# An antibody Fv against a GreA/GreB C-terminal domain protein

The target is a Bdellovibrionota protein containing a transcription elongation factor GreA/GreB C-terminal domain. Its site combines hydrophobic strand and helix residues with loops bearing aromatic and acidic side chains.

Target sequence: MDDHIILVTKKDLLRISHVLSFQGSDEFESLELELDRAKVLENDCVPADLVTMNSKFQFLNLQDDKEMTISLVYPSDSNFAEGKISVLAPLGSALLGLRVGQSINWMFPDGQTKTLKITRMLYQPEESEDWHL

Starting Fv: VH: EVQLQQSGAELVRPGASVKLSCTASGFTDTNNLIHWVKQRPEQGLEWIGRIDLEDGETEYDPSFQGKATITADTSSNTAYLELSSLTSEDTAVYYCTRALWLLPSTLVYWGQGTSVTVSS VL: DIQMTQSPASLSASVGETVTITCRASGNIGNDLAWYQQKQGKSPQLLVYNARLLYDGVPSRFSGSGSGTQYSLKINSLQPEDFGSYYCQHDDGGKGFTFGGGTKLEVK

Predicted structure:
Amino acid sequence: MDDHIILVTKKDLLRISHVLSFQGSDEFESLELELDRAKVLENDCVPADLVTMNSKFQFLNLQDDKEMTISLVYPSDSNFAEGKISVLAPLGSALLGLRVGQSINWMFPDGQTKTLKITRMLYQPEESEDWHL
Amino acid sequence: EVQLQQSGAELVRPGASVKLSCTASGFTDTNNLIHWVKQRPEQGLEWIGRIDLEDGETEYDPSFQGKATITADTSSNTAYLELSSLTSEDTAVYYCTRALWLLPSTLVYWGQGTSVTVSS
Amino acid sequence: DIQMTQSPASLSASVGETVTITCRASGNIGNDLAWYQQKQGKSPQLLVYNARLLYDGVPSRFSGSGSGTQYSLKINSLQPEDFGSYYCQHDDGGKGFTFGGGTKLEVK
Repeated sequence: MDDHIILVTKKDLLRISHVLSFQGSDEFESLELELDRAKVLENDCVPADLVTMNSKFQFLNLQDDKEMTISLVYPSDSNFAEGKISVLAPLGSALLGLRVGQSINWMFPDGQTKTLKITRMLYQPEESEDWHL
Repeated sequence: EVQLQQSGAELVRPGASVKLSCTASGFTDTNNLIHWVKQRPEQGLEWIGRIDLEDGETEYDPSFQGKATITADTSSNTAYLELSSLTSEDTAVYYCTRALWLLPSTLVYWGQGTSVTVSS
Repeated sequence: DIQMTQSPASLSASVGETVTITCRASGNIGNDLAWYQQKQGKSPQLLVYNARLLYDGVPSRFSGSGSGTQYSLKINSLQPEDFGSYYCQHDDGGKGFTFGGGTKLEVK
């Protein structure tokens, strides 16, 4: 895993940190480290193509050309049937702060690594001025 | 509505074979694997194997090699489990089940189960 | 190959009590562990994934914990609908899925 600095909104950082405060100190160490190193953005500086909390976006699995649509949500809003994945889930943590056009390598439990590319932002609360989300 | 609809209960004699079916409907998820799980009366769960509905590739638990054969008909989104040379040890409920692409290591959707009774 | 050992095999408890069920793996499974509930005559239902995360709609009285080879499912303040059987499960990669032996939770 490389040492890329992710972008995160101040609102999302505070809310994710609050959620993490109810977890065991060692459980989400990688997410905590990533957030500690993140570049924190003010509301008027958020790129429209940034994966933020409650955003809805598409990514492509480059190995099989299959596309998925998901939303990144807080744990209480998780709903896999509707494509809403918790930021505490390993894939959700890995997608936070990526932009359209960026890729990650995702290692599945069977040891296979797949390349996932963010292809389209469908909804971003910040772009839509839904600041309460 | 997402469903895994399994075929009806089977009462069969020892030494015979049986073929169970599981039809998937309402799925938009890209994980095309159908898993089969066995549960004998008052016993736990045993994973039998899986098949990819798209290309027909299978994997089996070694303990079911030669006992179970998993096939699929991709045009009807149906997986089949054939059990051969039936004995009393094969009396069980058989479930088909499916993971999600986002959650590939767990079994989220389950069929209602098919009861197979092998009676002498 | 990873083997999953679940304990206890059966457990009696009253509504309102707190219970813990354990699952031990024969090797480190990296939190790749799920918990299922199966009520009598019904199909199993996913409760917990990735050792600790609650699946959609699962009440917060359920919690998973553990790491490495030792994992637990805790049920706080048992409700009448919580009685049934519980299973842990690991995805052993290309070798398929492995279940623990199960725990039957009965009303005292």

All structures and outcomes here are model predictions, and none comes from an experiment. Numbering is sequential along each chain, not by an antibody scheme. Binder residues are marked heavy or light, and all others belong to the target.

At the start, heavy Leu100, heavy Leu102, heavy Leu103, light Tyr49 and light Tyr55 gather around target Phe80. Heavy Trp101 rests on a patch that includes target Met68, Phe108 and Leu116. Salt bridges join heavy Glu54 to target Lys66 and light Arg52 to target Glu27. Each step modifies, and is compared with, the working design, meaning the best so far.

## The interface rim and the residues around Phe80

Step 1 combines heavy E54H, heavy S105T and light Y49N, and predicted binding is about the same. The CDR-H2 salt bridge to Lys66 disappears, heavy Thr105 in CDR-H3 loses the serine's contact with Pro109, and light Asn49 in the framework only grazes Phe80. The pose shifts, taking heavy Leu102 off Ile70 while bringing CDR-H1 against Pro109 and Asp110. These gains may offset the losses, and the working design is unchanged.

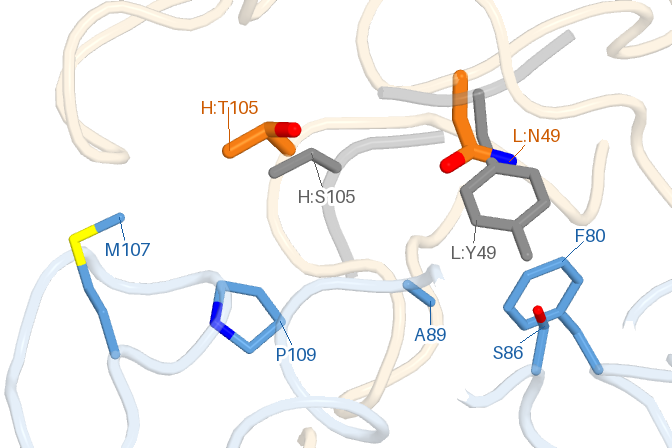
Light Y49N and heavy S105T near target Phe80, Ala89 and Pro109, with old side chains in gray, new ones in orange and target residues in blue. Throughout, dashed lines are the polar contacts of just the one model drawn; only those that persist from model to model count as bonds in the text.

Step 2 pairs heavy L103I with light G93V, and the modelled interface deteriorates sharply. Heavy Leu103 in CDR-H3 normally lies against Phe80, while light Gly93 in CDR-L3 skims Pro109 and Asp110. The variant cannot be placed with confidence. Both swaps introduce branching next to the backbone, which could distort either loop, but their effects cannot be separated.

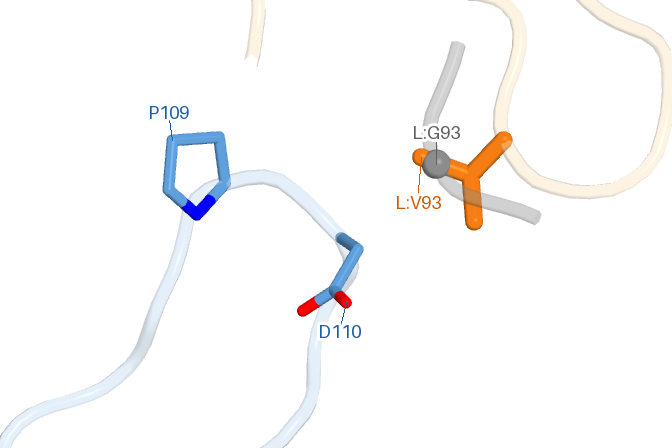
Light G93V beside target Pro109 and Asp110.

In step 3, heavy L103R alone makes the Fv far less likely to bind, by the model. No reliable pose emerges. Arginine puts a long, charged side chain where leucine meets the Phe80 ring, and the cost of burying that charge is a plausible cause.

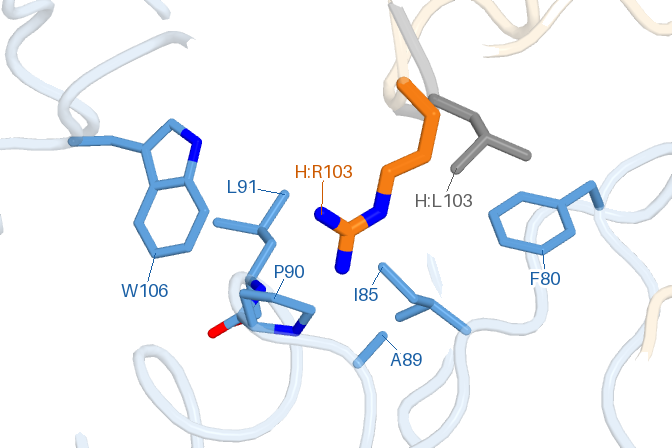
Heavy L103R, laid onto the earlier design's pose, among target Phe80, Ile85, Leu91 and Trp106.

Step 4 tests light Y55R, and predicted binding is much weaker. The CDR-L2 tyrosine sits against Phe80, whereas the arginine variant has no trustworthy placement. This side of Phe80 also appears to suit an uncharged packing surface better than a flexible cation.

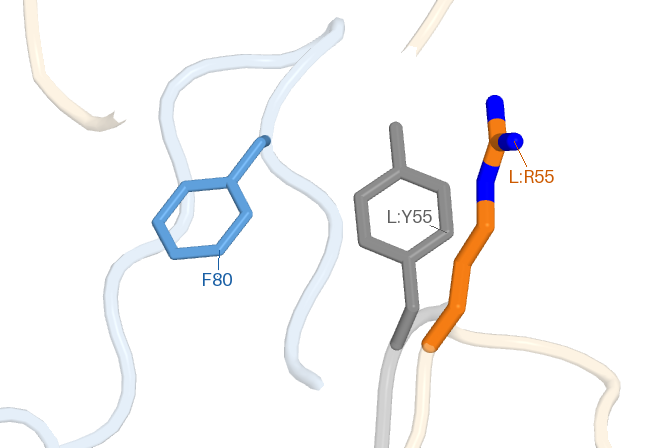
Light Y55R next to target Phe80.

## CDR-H3 and its neighboring loops

With heavy L100H in step 5, the modelled interface improves. Histidine keeps the leucine's packing against Phe80 and adds a hydrogen bond to that residue's backbone. Its ring offers both a flat face and polar nitrogens, which probably suits a position within reach of side chain and backbone alike. In CDR-H1, heavy Asn31 also comes to rest on Pro109, and heavy Leu33 on Pro109 and Asp110. The swap enters the working design.

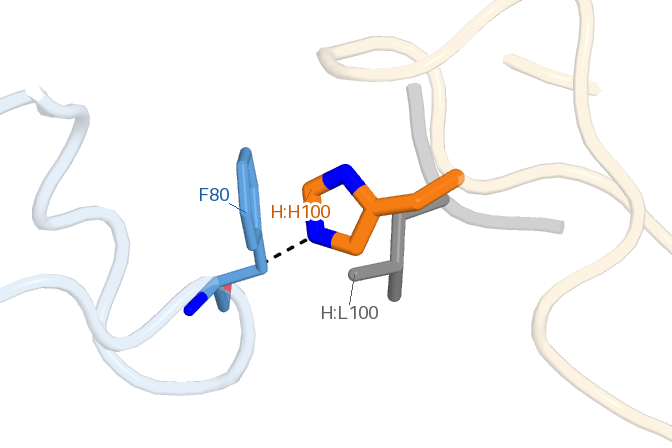
Heavy L100H next to target Phe80.

Step 6 introduces heavy W101Y, heavy L102Y and light Y49I, which together leave predicted binding far weaker. In the working design, heavy Trp101 contacts Met68, Ile70, Leu91, Trp106, Phe108 and Leu116, and its backbone hydrogen-bonds to Trp106. Heavy Leu102 fits among Ile70, Phe80, Gly83 and Ile85, and light Tyr49 meets Phe80. The model finds no convincing arrangement for the variant. Tyrosine may underfill the tryptophan's site or crowd the leucine's, although no single swap can be blamed.

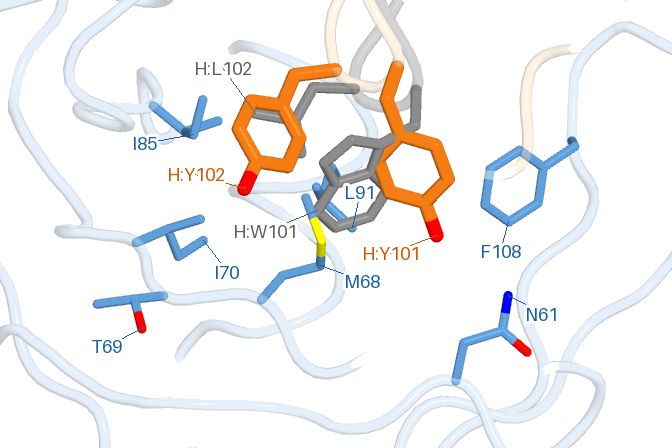
Heavy W101Y and heavy L102Y among target Met68, Ile70, Ile85, Leu91 and Phe108.

Heavy L33H, heavy P104Y and light G93S make up step 7, and the modelled interface deteriorates. Heavy Pro104 in CDR-H3 lies along the target from Trp106 to Pro109, but tyrosine retains only Phe108. Heavy His33 gives up the leucine's hold on Pro109 and Asp110, while light Ser93 brushes Gly111 just as glycine does. Heavy Asn31 also loses Pro109, and heavy Trp101 loses Ile70. The reduced packing points toward the heavy-chain swaps without isolating either.

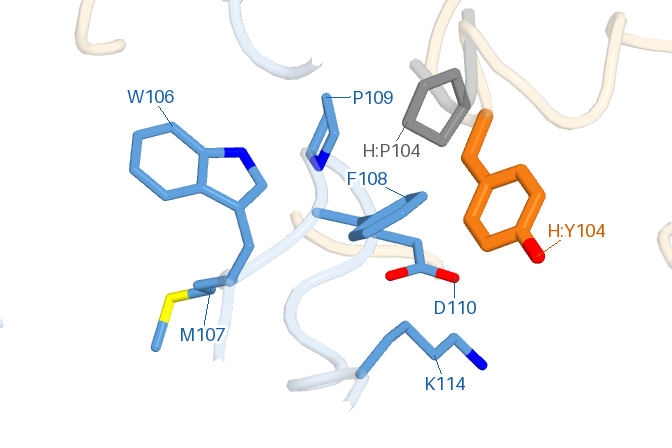
Heavy P104Y beside target Trp106, Met107, Phe108 and Pro109.

Step 8 applies heavy A99S, light R52D and light G94R, and the model finds the Fv much less likely to bind. Light Arg52 in CDR-L2 leans on Glu27 and Phe28 and pairs with the Glu27 charge. Aspartate instead sets one negative charge near another. Heavy Ser99 loosens the alanine's contact with Pro109, and light Arg94 makes no lasting contact where glycine skims Pro109 to Gly111. Light Asn50 gains a hydrogen bond to Glu27, but heavy Thr30 leaves Met68. Charge reversal is the most evident suspect, though it is not tested alone.

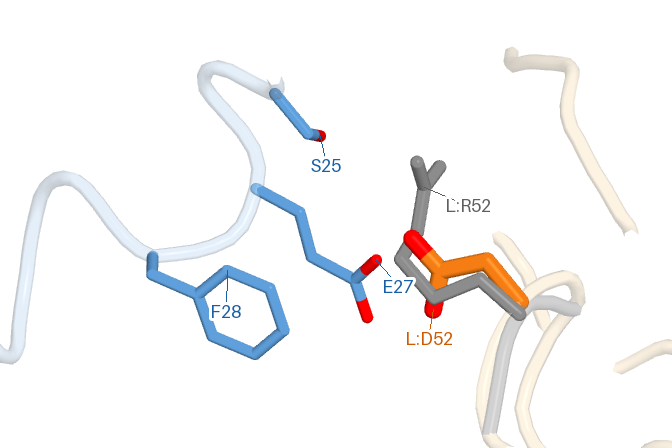
Light R52D near target Ser25, Glu27 and Phe28.

Step 9 joins heavy L102M to light G93S, and predicted binding is stronger. Methionine preserves the leucine's contacts with Ile70, Phe80, Gly83 and Ile85 and also reaches Leu91. Light Ser93 again only brushes Gly111. The contacts suggest that a longer, flexible hydrophobic side chain fills this pocket better, although the serine may contribute too. Both swaps are carried forward.

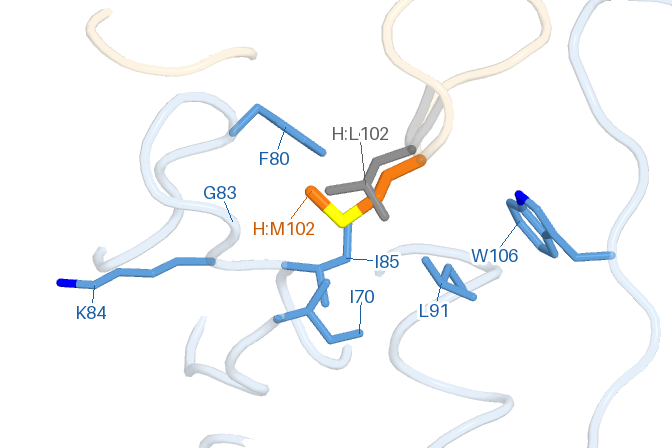
Heavy L102M among target Ile70, Phe80, Ile85 and Leu91.

In step 10, heavy H100D weakens predicted binding. Aspartate loses both the histidine's packing and its hydrogen bond at Phe80, leaving only a glancing contact with Pro109. Heavy Met102 also slips off Gly83. A close approach of like charges between heavy Asp52 and target Asp110 disappears, apparently without compensating. A short, charged side chain seems unable to cover the Phe80 ring, and histidine stays.

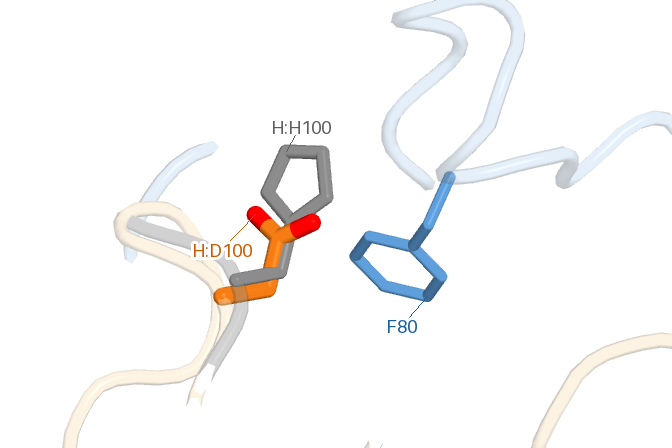
Heavy H100D with target Phe80.

## CDR-L2 and the adjoining framework

Step 11 makes the swap light D56I, and the modelled interface deteriorates greatly. The CDR-L2 aspartate hydrogen-bonds to Ser78 and the Phe80 backbone while resting against Asn79. Isoleucine touches Phe80, but its side chain can form neither bond, and the Fv adopts a different pose. These polar contacts probably help set the Fv's orientation on the target loop.

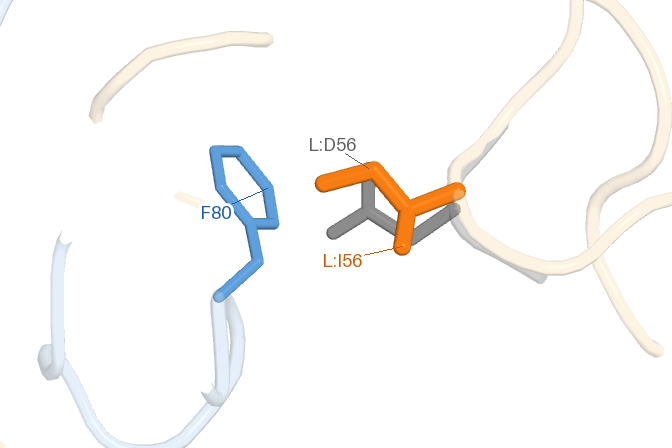
Light D56I with target Phe80, the old binder laid onto the new pose.

After heavy N31T and light Y49D in step 12, the Fv is far less likely to bind, by the model. The pose changes, and heavy Thr31 lacks the asparagine's contact with Pro109. Light Tyr49 lies against Phe80 and Ala89, whereas aspartate ends up just within reach of Pro109. Because asparagine at light 49 is tolerated in step 1, a charge beside this hydrophobic surface may matter more than loss of the ring. The accompanying swaps differ, so that inference is tentative.

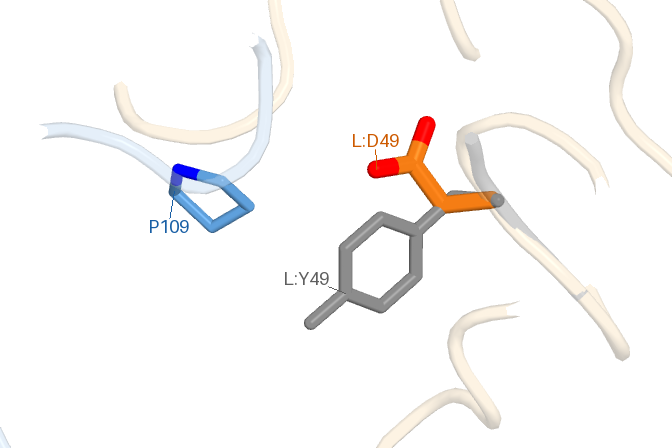
Light Y49D with target Pro109, the old binder laid onto the new pose.

Step 13 combines light L53F, light D56H and light G94L, and predicted binding falls steeply. Beforehand, light Leu53 nestles against Phe28, Leu88 and Ala89, light Asp56 bonds to Ser78 and Phe80, and light Gly94 skirts Pro109 to Gly111. The variant's placement is too uncertain to assign contacts. Removing the aspartate could be enough, given step 11, but added bulk at the other positions may also interfere.

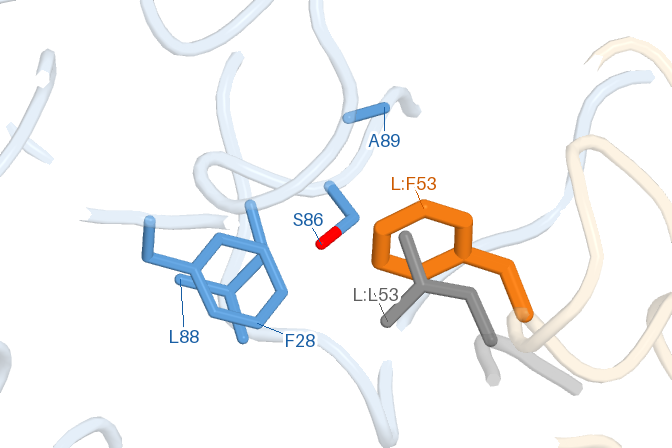
Light L53F near target Phe28, Ser86, Leu88 and Ala89.

## The Pro109 and Phe80 loops

Step 14 brings together heavy R50F, heavy H100L and light D91Y, and the modelled interface improves. Light Asp91 in CDR-L3 has no stable contact in the working design, whereas tyrosine reaches the backbone of Pro109 and Gly111 and hydrogen-bonds to both. In CDR-H2, heavy Phe50 trades the arginine's hydrogen bond to the Pro109 backbone for packing against Asp110. Restored heavy Leu100 still covers Phe80 but lacks the histidine's hydrogen bond, and heavy Met102 loses Gly83.

Since histidine outperforms leucine in step 5, the gain plausibly arises at the Pro109 loop, though no variant separates the contributions. All three swaps join the working design.

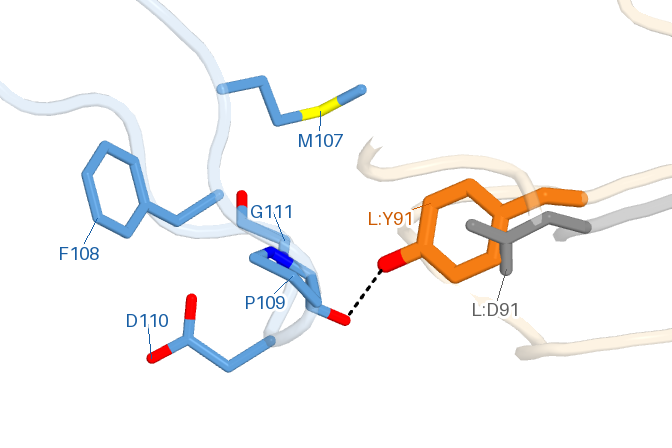
Light D91Y beside the target stretch from Met107 to Gly111.

Step 15 tests heavy L103Q, and predicted binding is weaker. Glutamine still contacts Phe80, heavy Val108 now does too, and light Asp56 gains a hydrogen bond to the Asn79 backbone. However, heavy Pro104 loses Met107, light Tyr49 loses Ala89, and light Tyr91 loses its bond to Gly111. As with arginine in step 3, a polar side chain appears less suited to this hydrophobic setting, and leucine is retained.

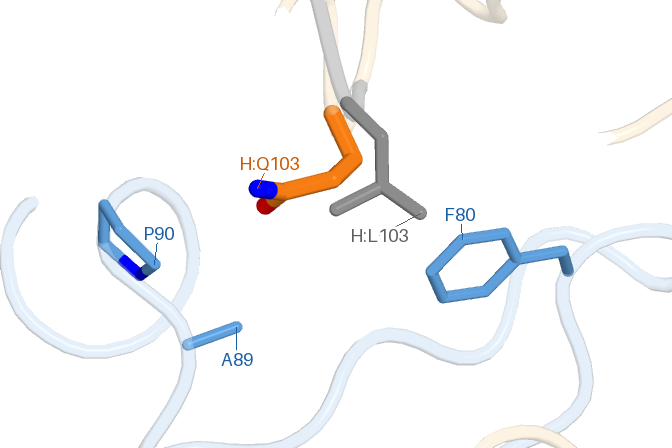
Heavy L103Q near target Phe80, Ala89 and Pro90.

## The whole interface

The best design is the one from step 14, with far stronger predicted binding than the start. It carries heavy R50F, heavy L102M, light D91Y and light G93S, while heavy 100 is back to its original leucine. In this complex, light Ser93 rests against target Met107.

Final Fv: VH: EVQLQQSGAELVRPGASVKLSCTASGFTDTNNLIHWVKQRPEQGLEWIGFIDLEDGETEYDPSFQGKATITADTSSNTAYLELSSLTSEDTAVYYCTRALWMLPSTLVYWGQGTSVTVSS VL: DIQMTQSPASLSASVGETVTITCRASGNIGNDLAWYQQKQGKSPQLLVYNARLLYDGVPSRFSGSGSGTQYSLKINSLQPEDFGSYYCQHYDSGKGFTFGGGTKLEVK

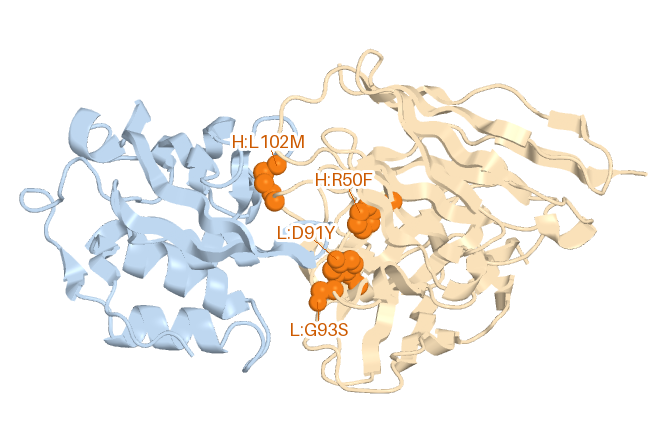
The final complex, with the target in pale blue, the binder in pale orange and side chains that differ from the start as orange spheres.

The predictions favor an uncharged, largely hydrophobic enclosure for target Phe80, with leucine at heavy 103, tyrosine at light 55, and histidine or leucine at heavy 100. Beside it, the best design covers the target's hydrophobic patch with heavy Trp101, a flexible heavy Met102 and a compact heavy Pro104, and reaches the Pro109 loop backbone with light Tyr91. Support for these last four comes only from combined swaps.

At the edges, the predictions favor matched polar partners: light Asp56 for Ser78 and the Phe80 backbone, and probably light Arg52 for Glu27. They disfavor arginine or aspartate in place of the residues covering the Phe80 ring, glutamine at heavy 103, and a hydrophobic replacement for light Asp56. Less certainly, they also disfavor an acid facing Glu27 and tyrosines at heavy 101, 102 or 104.